# Designing a minibinder against a Sphingomonas helix-turn-helix protein

An exposed leucine, with an aspartate next door and a phenylalanine one helical turn away, marked the site on this target, a DNA binding HTH domain-containing protein from Sphingomonas. The starting design, a 94-residue minibinder, reached that leucine with its first two helices.

Target sequence: MPIEMPRMMGLQTAYEILGGKKALADALGVCVRSLNHKLNADRGVSNLDLFVTAKTLETRGTKMLEHAAKLRAVLADNQVARR

Starting design: MSKEELKEFVLENLEKLKEKFRKKVPKEFPEEDRDVAMDYYYYLVQKILDPEVTLEDYKFTEEELKLIEELEDKIKKIFKKVIEELEEEEEEEQ

A model of the two together, with the target as the first chain:
């Protein structure tokens, strides 16, 4: 298996989670064409790419968990009110 | 600031530096140059963190390379200014 394949798949999964290539490109600070070169193995995926991508996902995940908790709180309040 | 200190400073402040540089881009560059300015900024950051990285590894197109040749000195000046401004802000908080 090529060494670059796990790195490229990592970036692909990340941009799918973030909602598109533009979202990941913006997080990295590069244009979409530059990101596509990385995804096509034309340009190496650096440790910086992985670090920034992971940090971006961590920030998104924290916000998602916080919002999920708020939704569960609303659900619990509605259940109590109906009783 | 030593090379090791700069590397640590850049790594610790990646998002702040990016946003500070991004905010200057519309004032400093016409729209057609802004993608190259941001991409070259990212290369400069990567070069600080990993000095073995070369411009060739980035596979810029020939058109992009021509723009880089024209804009490189200006981008590097703004990059230095952004680092200096952020460094001064951190010292003021101490």
């Amino acid at each position: 298996m090529p060494i670059e394949m796990p790195r490229m798949m990592g970036l692909q999964t990340a941009y799918e989670i973030l909602g598109g290539k533009k979202a990941l490109a913006d997080a990295l600070g590069v244009c979409v064409r530059s990101l596509n070169h990385k995804l096509n193995a034309d340009r190496g995926v650096s440790n910086l790419d992985l670090f920034v991508t992971a940090k971006t996902l961590e920030t998104r995940g924290t916000k998602m968990l916080e919002h999920a908790a708020k939704l569960r709180a609303v659900l619990a309040d509605n259940q109590v009110a109906r009783r | 600031m030593s090379k090791e200190e700069l590397k640590e400073f850049v790594l610790e402040n990646l998002e702040k530096l990016k946003e500070k540089f991004r905010k200057k881009v519309p004032k400093e560059f016409p729209e057609e140059d802004r993608d190259v300015a941001m991409d070259y900024y990212y290369y400069l950051v990567q070069k600080i963190l990993d000095p073995e990285v070369t411009l060739e590894d980035y596979k810029f197109t020939e058109e992009e390379l021509k723009l880089i040749e024209e804009l490189e000195d200006k981008i590097k000046k703004i990059f230095k200014k952004v680092i200096e401004e952020l460094e001064e802000e951190e010292e003021e908080e101490q």

All structures and binding verdicts here were predicted from models of the interface, and none was measured. Each trial mutated the best binder so far, the working design, and was compared with it. Residues belong to the binder unless marked as the target's.

## The hydrophobic patch and the face of helix 2

Trial 1 made p.Leu11His in helix 1, where the leucine rested against target Phe51. Predicted binding trailed that of the working design. No reliable pose emerged, but a polar imidazole was plausibly a poorer partner for the phenyl ring.

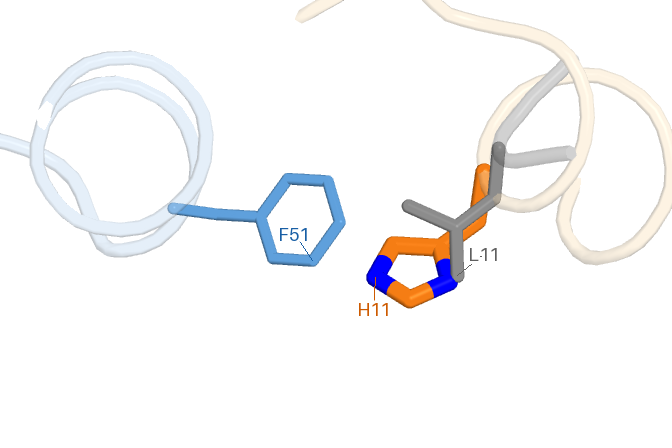
Close-up of p.Leu11His near target Phe51, with the old side chain gray, the new one orange and the target blue. Only one of the repeated predictions is pictured each time, with dashes for its possible hydrogen bonds; only those that persist from model to model count as bonds in the text.

Trial 2 combined p.Leu11Met, p.Tyr42Phe and p.Glu64Trp. Leu11 touched target Phe51, and Glu64 in helix 3 formed a salt bridge with target Arg33. Tyr42 in helix 2 lay against target Leu28, Val30 and Leu48 and hydrogen-bonded to the backbone and side chain of target Asp49. The computed verdict was destabilizing for binding. The complex was uncertain, though losing the tyrosine hydroxyl and the glutamate charge may have mattered.

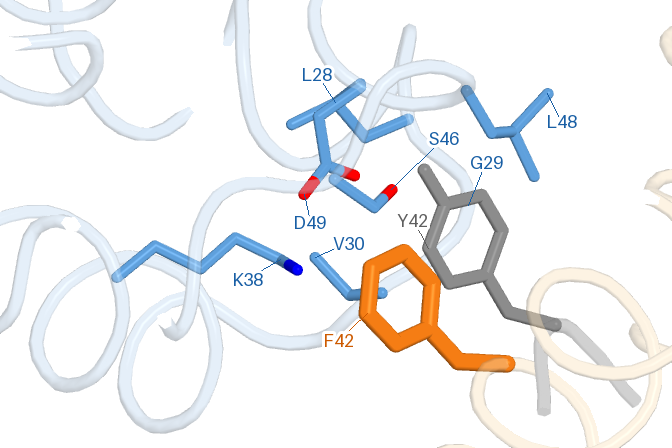
The p.Tyr42Phe site with target Leu28, Gly29, Val30, Lys38, Ser46, Leu48 and Asp49.

Trial 3 tested p.Arg22Thr, p.Tyr42His and p.Glu64Met, replacing the same tyrosine and glutamate plus a helix 1 arginine that had no lasting target contact. The binder was predicted to hold the target less firmly. Without a dependable pose, the contacts offered no explanation.

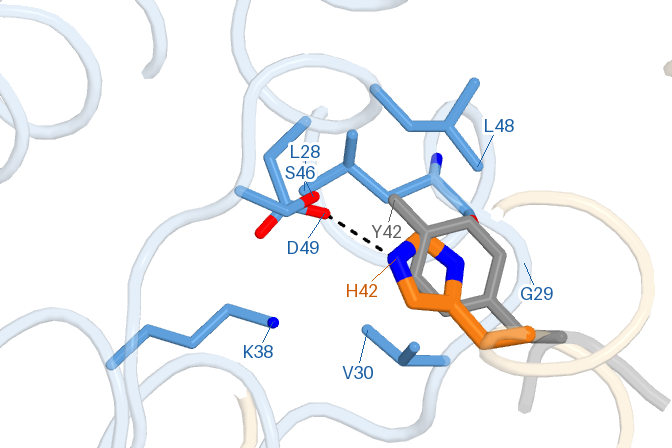
The p.Tyr42His site with target Leu28, Gly29, Val30, Lys38, Ser46, Leu48 and Asp49.

Trial 4 put p.Met38Asn, p.Asp39Val and p.Tyr42Val into helix 2. A turn from Tyr42, Met38 covered target Gly29, while Asp39 touched target Val30 and hydrogen-bonded to the backbone of target Cys31. Together, the mutations impaired modelled binding. The variant could not be placed reliably, but valine side chains cannot supply the hydrogen bonds of aspartate or tyrosine, a possible cause.

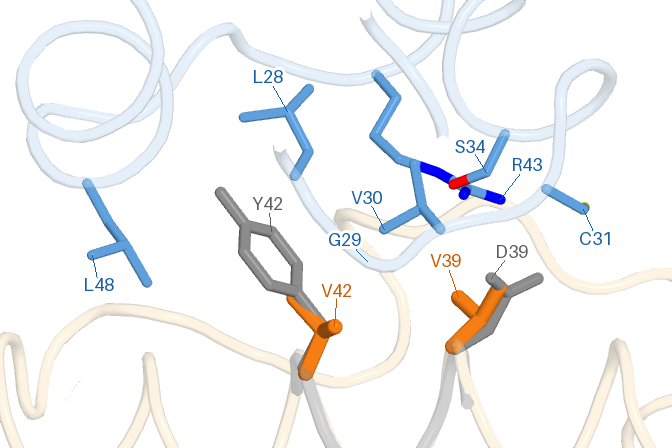
Mutations p.Tyr42Val and p.Asp39Val, laid onto the earlier pose, with target Leu28, Gly29, Val30, Cys31, Ser34, Arg43 and Leu48.

Trial 5 introduced p.Leu11Phe, p.Leu14Arg and p.Val45Thr. Both leucines met target Phe51, and Leu14 also met target Leu48, which Val45 only grazed. The prediction pointed to a worse binder. Its placement was unresolved, although added charge and polarity probably suited this greasy patch poorly.

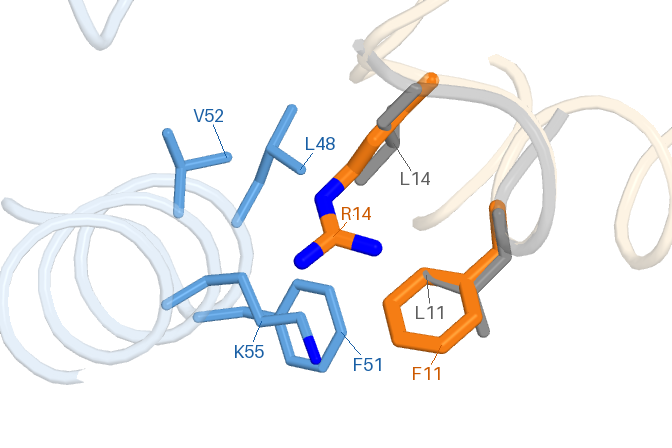
Mutations p.Leu14Arg and p.Leu11Phe, laid onto the earlier pose, with target Leu48, Phe51, Val52 and Lys55.

## The binder's loop and the polar rim

Trial 6 made p.Lys59His in the loop after helix 2. The lysine lay against target Asp42 and hydrogen-bonded to that residue's backbone, while its own backbone bonded to target Arg43. Predicted binding fell short of the working design's. No trustworthy pose resulted, and the ring may simply have fitted poorly beside the target's loop.

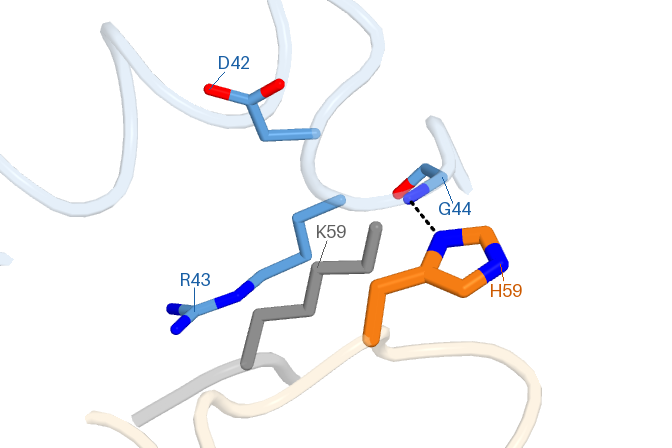
The p.Lys59His site with target Asp42, Arg43 and Gly44.

Trial 7 combined p.Lys18Asn, p.Asp39Met and p.Tyr58Leu. Lys18 hydrogen-bonded to the backbone of target Asp26 and Ala27, Asp39 to that of target Cys31, and Tyr58 leaned on target Arg43. The set was computed to destabilize binding. The geometry was uncertain, but asparagine lacks lysine's reach and methionine lacks a carboxylate, so bonds to the target backbone may have suffered.

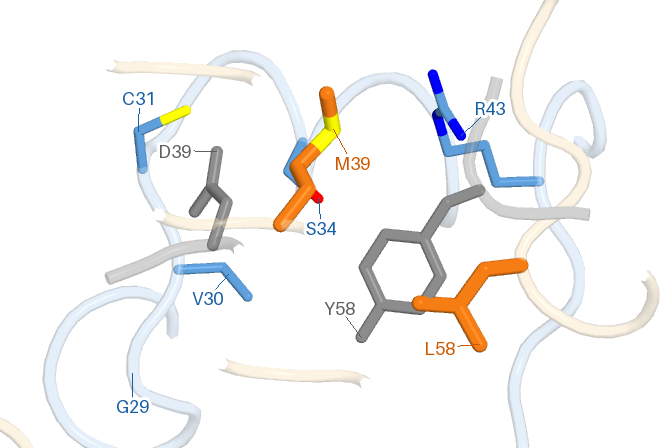
Mutations p.Asp39Met and p.Tyr58Leu with target Gly29, Val30, Cys31, Ser34 and Arg43.

Trial 8 tried p.Asp35Lys, p.Tyr42His and p.Gln46Leu. On either side of Tyr42 in helix 2, Asp35 touched target Cys31 and Gln46 hydrogen-bonded to target Ser46. The modelled binder held the target less firmly. It had no convincing pose, so repulsion between Lys35 and target Arg33 was only a guess.

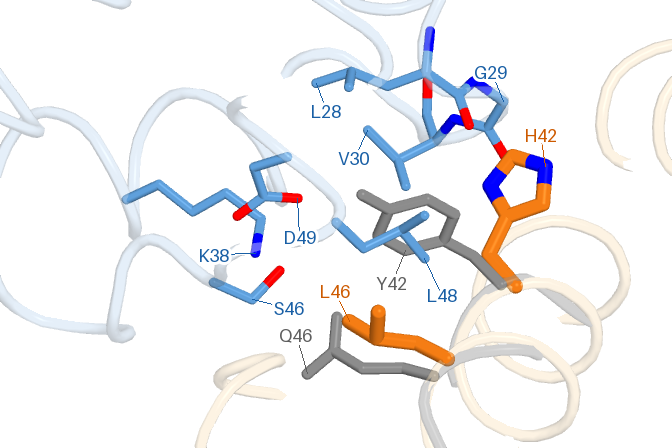
Mutations p.Tyr42His and p.Gln46Leu, laid onto the earlier pose, with target Leu28, Gly29, Val30, Lys38, Ser46, Leu48 and Asp49.

Trial 9 made p.Asp50Glu at a loop position with no persistent target contact. It greatly improved predicted binding, and the variant became the working design. Glu50 hydrogen-bonded to the backbone of target Leu48, probably because the extra methylene let its carboxylate reach a free amide at the start of that helix. Lys59 gained contact with target His37. The improvement came even though Gln46 and Tyr58 lost hydrogen bonds and Leu49 left target Leu48.

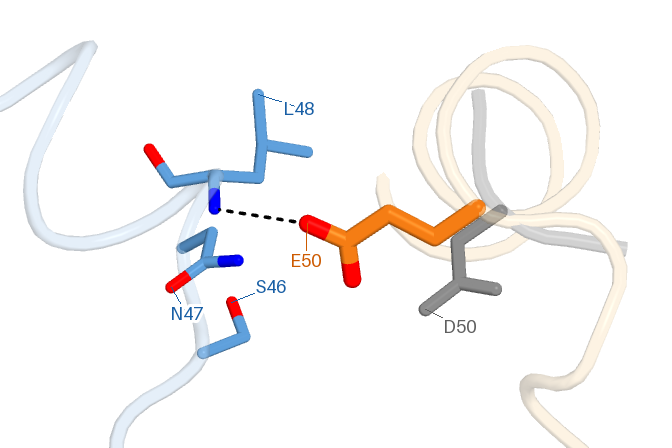
The p.Asp50Glu site with target Ser46, Asn47 and Leu48.

## Helices 1 and 2 across the target surface

Trial 10 tested p.Leu14Val, p.Asp39Glu and p.Phe60Met. Leu14 touched target Leu48 and Phe51, Asp39 now bonded to target Ser34 as well as Cys31, and Phe60 in the loop brushed target Arg33. The model indicated a worse binder. Glu39 gained a salt bridge with target Arg43 but lost the bond to target Cys31, Val14 traded target Leu48 for Val52, and Met60 made no steady contact. The new bridge may not have repaid those losses.

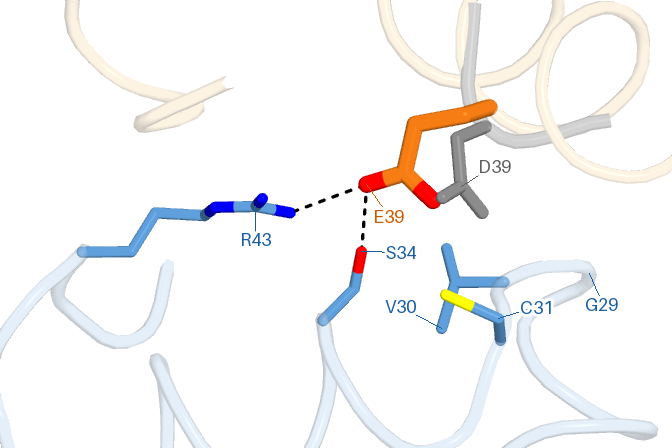
The p.Asp39Glu site with target Gly29, Val30, Cys31, Ser34 and Arg43.

Trial 11 changed the same leucine and aspartate with p.Leu14Tyr and p.Asp39Pro, adding p.Leu67Ile at a helix 3 position with no regular target partner. Predicted binding trailed the working design's by a wide margin. No pose was dependable, but proline was a reasonable suspect, since it strains helices and removed the carboxylate.

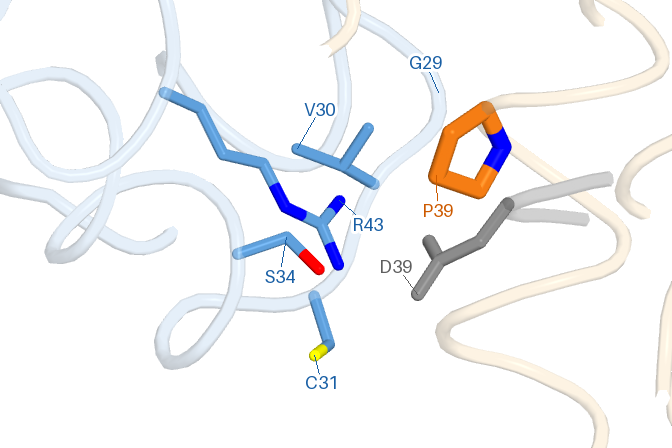
The p.Asp39Pro site with target Gly29, Val30, Cys31, Ser34 and Arg43.

Trial 12 combined p.Arg22His, p.Tyr42Gln and p.Asp57Gln. Arg22 by now hydrogen-bonded to the backbone of target Asp26, Tyr42 kept its original partners, and Asp57 in the loop had no stable contact. The computed verdict was strongly destabilizing for binding. The complex was unresolved, though losing the ring and the arginine's reach could both have contributed.

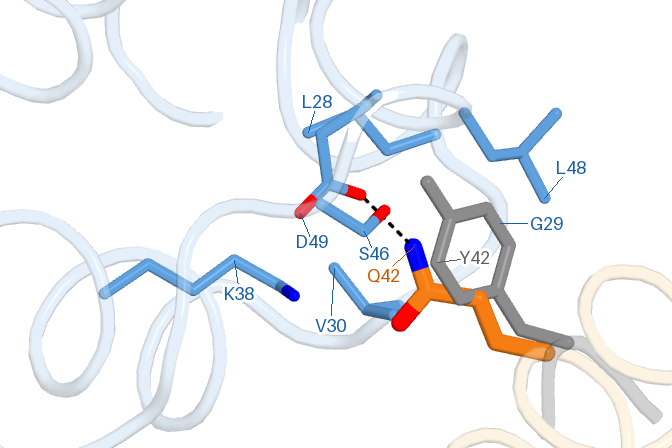
The p.Tyr42Gln site with target Leu28, Gly29, Val30, Lys38, Ser46, Leu48 and Asp49.

Trial 13 introduced p.Leu11Arg, p.Leu14Trp and p.Arg22Gly, replacing that arginine and the leucines on target Phe51. The binder was expected to hold the target far less firmly. No credible pose emerged, and charge on the hydrophobic patch, crowding by tryptophan and a helix-loosening glycine were all possible causes.

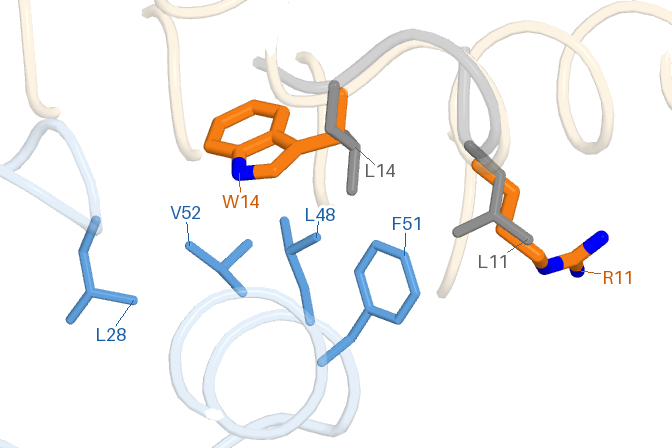
Mutations p.Leu14Trp and p.Leu11Arg with target Leu28, Leu48, Phe51 and Val52.

Trial 14 made p.Tyr42His alone, at the ring spanning target Leu28, Val30, Leu48 and Asp49. In this binder, it severely impaired predicted binding. The variant could not be placed with confidence, but the smaller ring presumably left part of that surface uncovered.

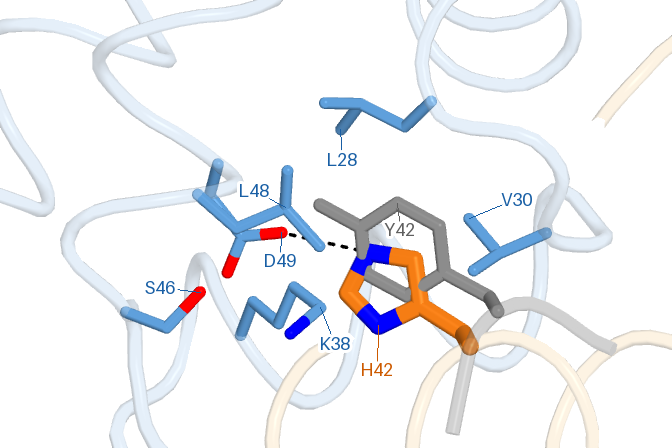
The p.Tyr42His site with target Leu28, Val30, Lys38, Ser46, Leu48 and Asp49.

Trial 15 combined p.Leu14Tyr, p.Tyr42His and p.Lys59Gly. Leu14 sat on target Leu48 and Phe51, Tyr42 spanned the same surface as before, and Lys59 touched target His37. The prediction pointed to a better binder, and all three mutations entered the working design.

The pose shifted. His42 kept target Val30, Leu48 and a hydrogen bond to target Asp49. Tyr14 nestled against target Leu28, Leu48 and Val52 and bonded to the backbone of target Leu28. The Gly59 backbone bonded to target Arg43 and Asp35 gained a salt bridge with target Arg33, while Glu50 lost its bond to target Leu48. Since histidine alone had fared so badly, Tyr14 may have compensated by taking over target Leu28, though the glycine's share could not be separated.

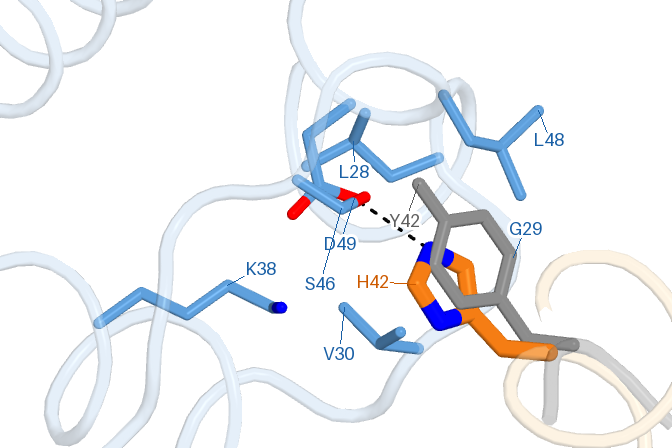
The p.Tyr42His site with target Leu28, Gly29, Val30, Lys38, Ser46, Leu48 and Asp49.

## Along the target's loop

Trial 16 tested p.Glu12Asp, p.Gln46Thr and p.Leu49Val. Glu12 in helix 1 grazed target Lys55, while Gln46 again bonded to target Ser46 and Leu49 again touched target Leu48. Predicted binding surpassed that of the working design, and all three were kept. The shorter side chains made little or no contact, but Glu50 now lay against target Asn47 and hydrogen-bonded to its backbone and side chain. Trimming the end of helix 2 may have let the glutamate settle there.

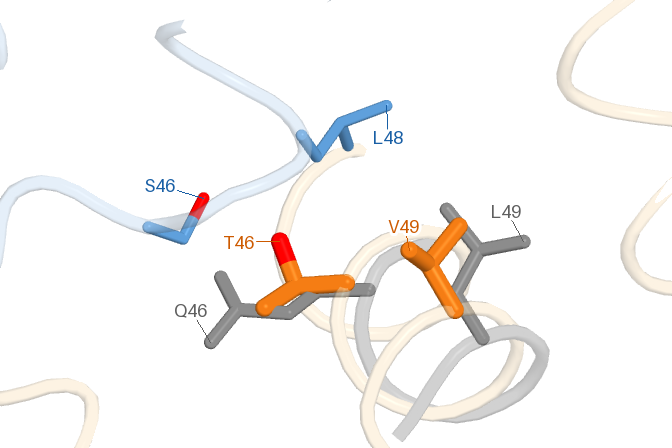
Mutations p.Gln46Thr and p.Leu49Val with target Ser46 and Leu48.

Trial 17 made p.Gly59Thr, where the glycine backbone bonded to target Arg43. The change was computed to destabilize binding. Thr59 touched target His37, but that backbone bond disappeared, and both Tyr58 and Glu64 lost their hold on target Arg43. A branched residue probably disfavored the loop shape that glycine allowed.

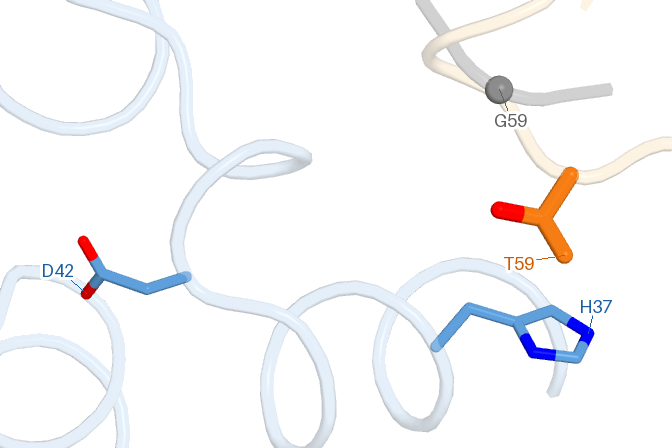
The p.Gly59Thr site with target His37 and Asp42.

## The flanks and center of the site

Trial 18 introduced p.Leu11Ile, p.Lys18Arg and p.Glu64Tyr. Leu11 touched target Phe51, Lys18 bonded to the backbone of target Asp26 and Ala27, and Glu64 paired with target Arg43. The modelled binder held the target far less firmly. Ile11 kept its partner, but Arg18 lost the bond to target Asp26, Tyr64 only skimmed the surface, and Glu50 lost its bond to the side chain of target Asn47. The polar losses seemed the likeliest cause.

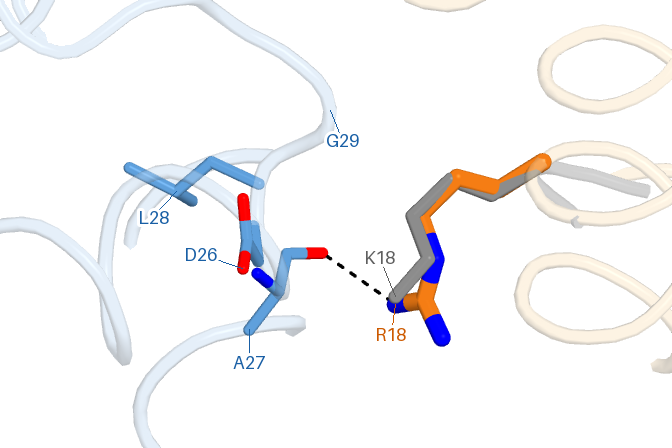
The p.Lys18Arg site with target Asp26, Ala27, Leu28 and Gly29.

Trial 19 restored starting residues with p.Tyr14Leu, p.His42Tyr and p.Thr46Gln. Tyr14 bonded to target Leu28 and His42 to target Asp49, while Thr46 brushed target Ser46 and Leu48. The mutations sharply impaired predicted binding. Tyr42 recovered its old contacts, Leu14 returned to target Phe51 and Gln46 touched target Ser46. However, the bond to target Leu28 vanished, as did the one from Glu50 to the side chain of target Asn47, and these may have been worth more than the regained contacts.

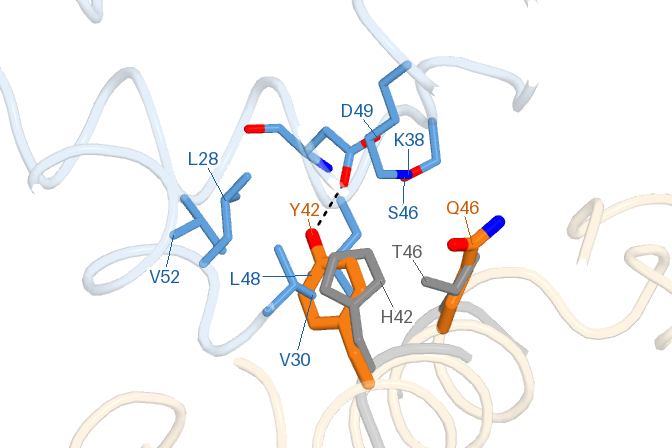
Mutations p.His42Tyr and p.Thr46Gln with target Leu28, Val30, Lys38, Ser46, Leu48, Asp49 and Val52.

## The interface as a whole

The best design came from trial 16, with a confidently modelled interface and far better predicted binding than the start. It carried p.Glu12Asp, p.Leu14Tyr, p.Tyr42His, p.Gln46Thr, p.Leu49Val, p.Asp50Glu and p.Lys59Gly.

Final design: MSKEELKEFVLDNYEKLKEKFRKKVPKEFPEEDRDVAMDYYHYLVTKIVEPEVTLEDYGFTEEELKLIEELEDKIKKIFKKVIEELEEEEEEEQ

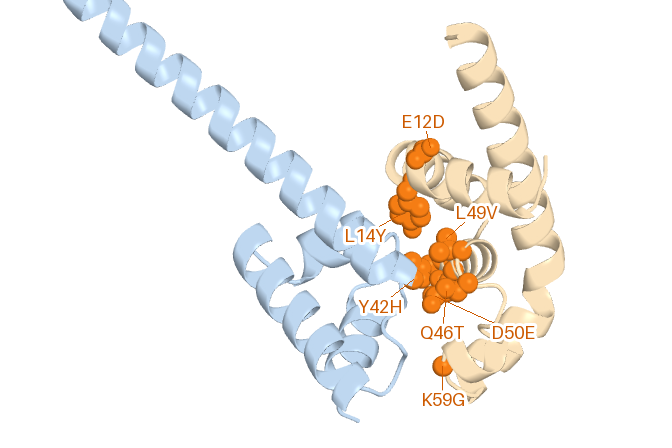
The final complex, with the target pale blue, the binder pale orange and side chains that differ from the start as orange spheres.

At the center, the predictions favored nonpolar Leu11 and Val45 over target Phe51 and Leu48. Beside them they favored rings that could both pack and hydrogen-bond, with Tyr14 on target Leu28 and His42 on target Val30 and Asp49. That histidine was favored only in the company of Tyr14 and Gly59.

Around the rim, they favored side chains of suitable length to reach the target's backbone: Lys18 and Arg22 at target Asp26, Asp39 at target Cys31, and Glu50, with short neighbors at 46 and 49, at target Asn47. Glu50 was the only mutation to improve predicted binding on its own. The target's arginines were met by acidic Asp35, Asp39 and Glu64, with Tyr58 and a flexible Gly59 also holding target Arg43.

The predictions argued directly against histidine at 11, histidine or threonine at 59, and an unaccompanied histidine at 42. Less certainly, because these came in groups, they also argued against charge on the hydrophobic patch and against replacing Lys18, Asp39 or Glu64.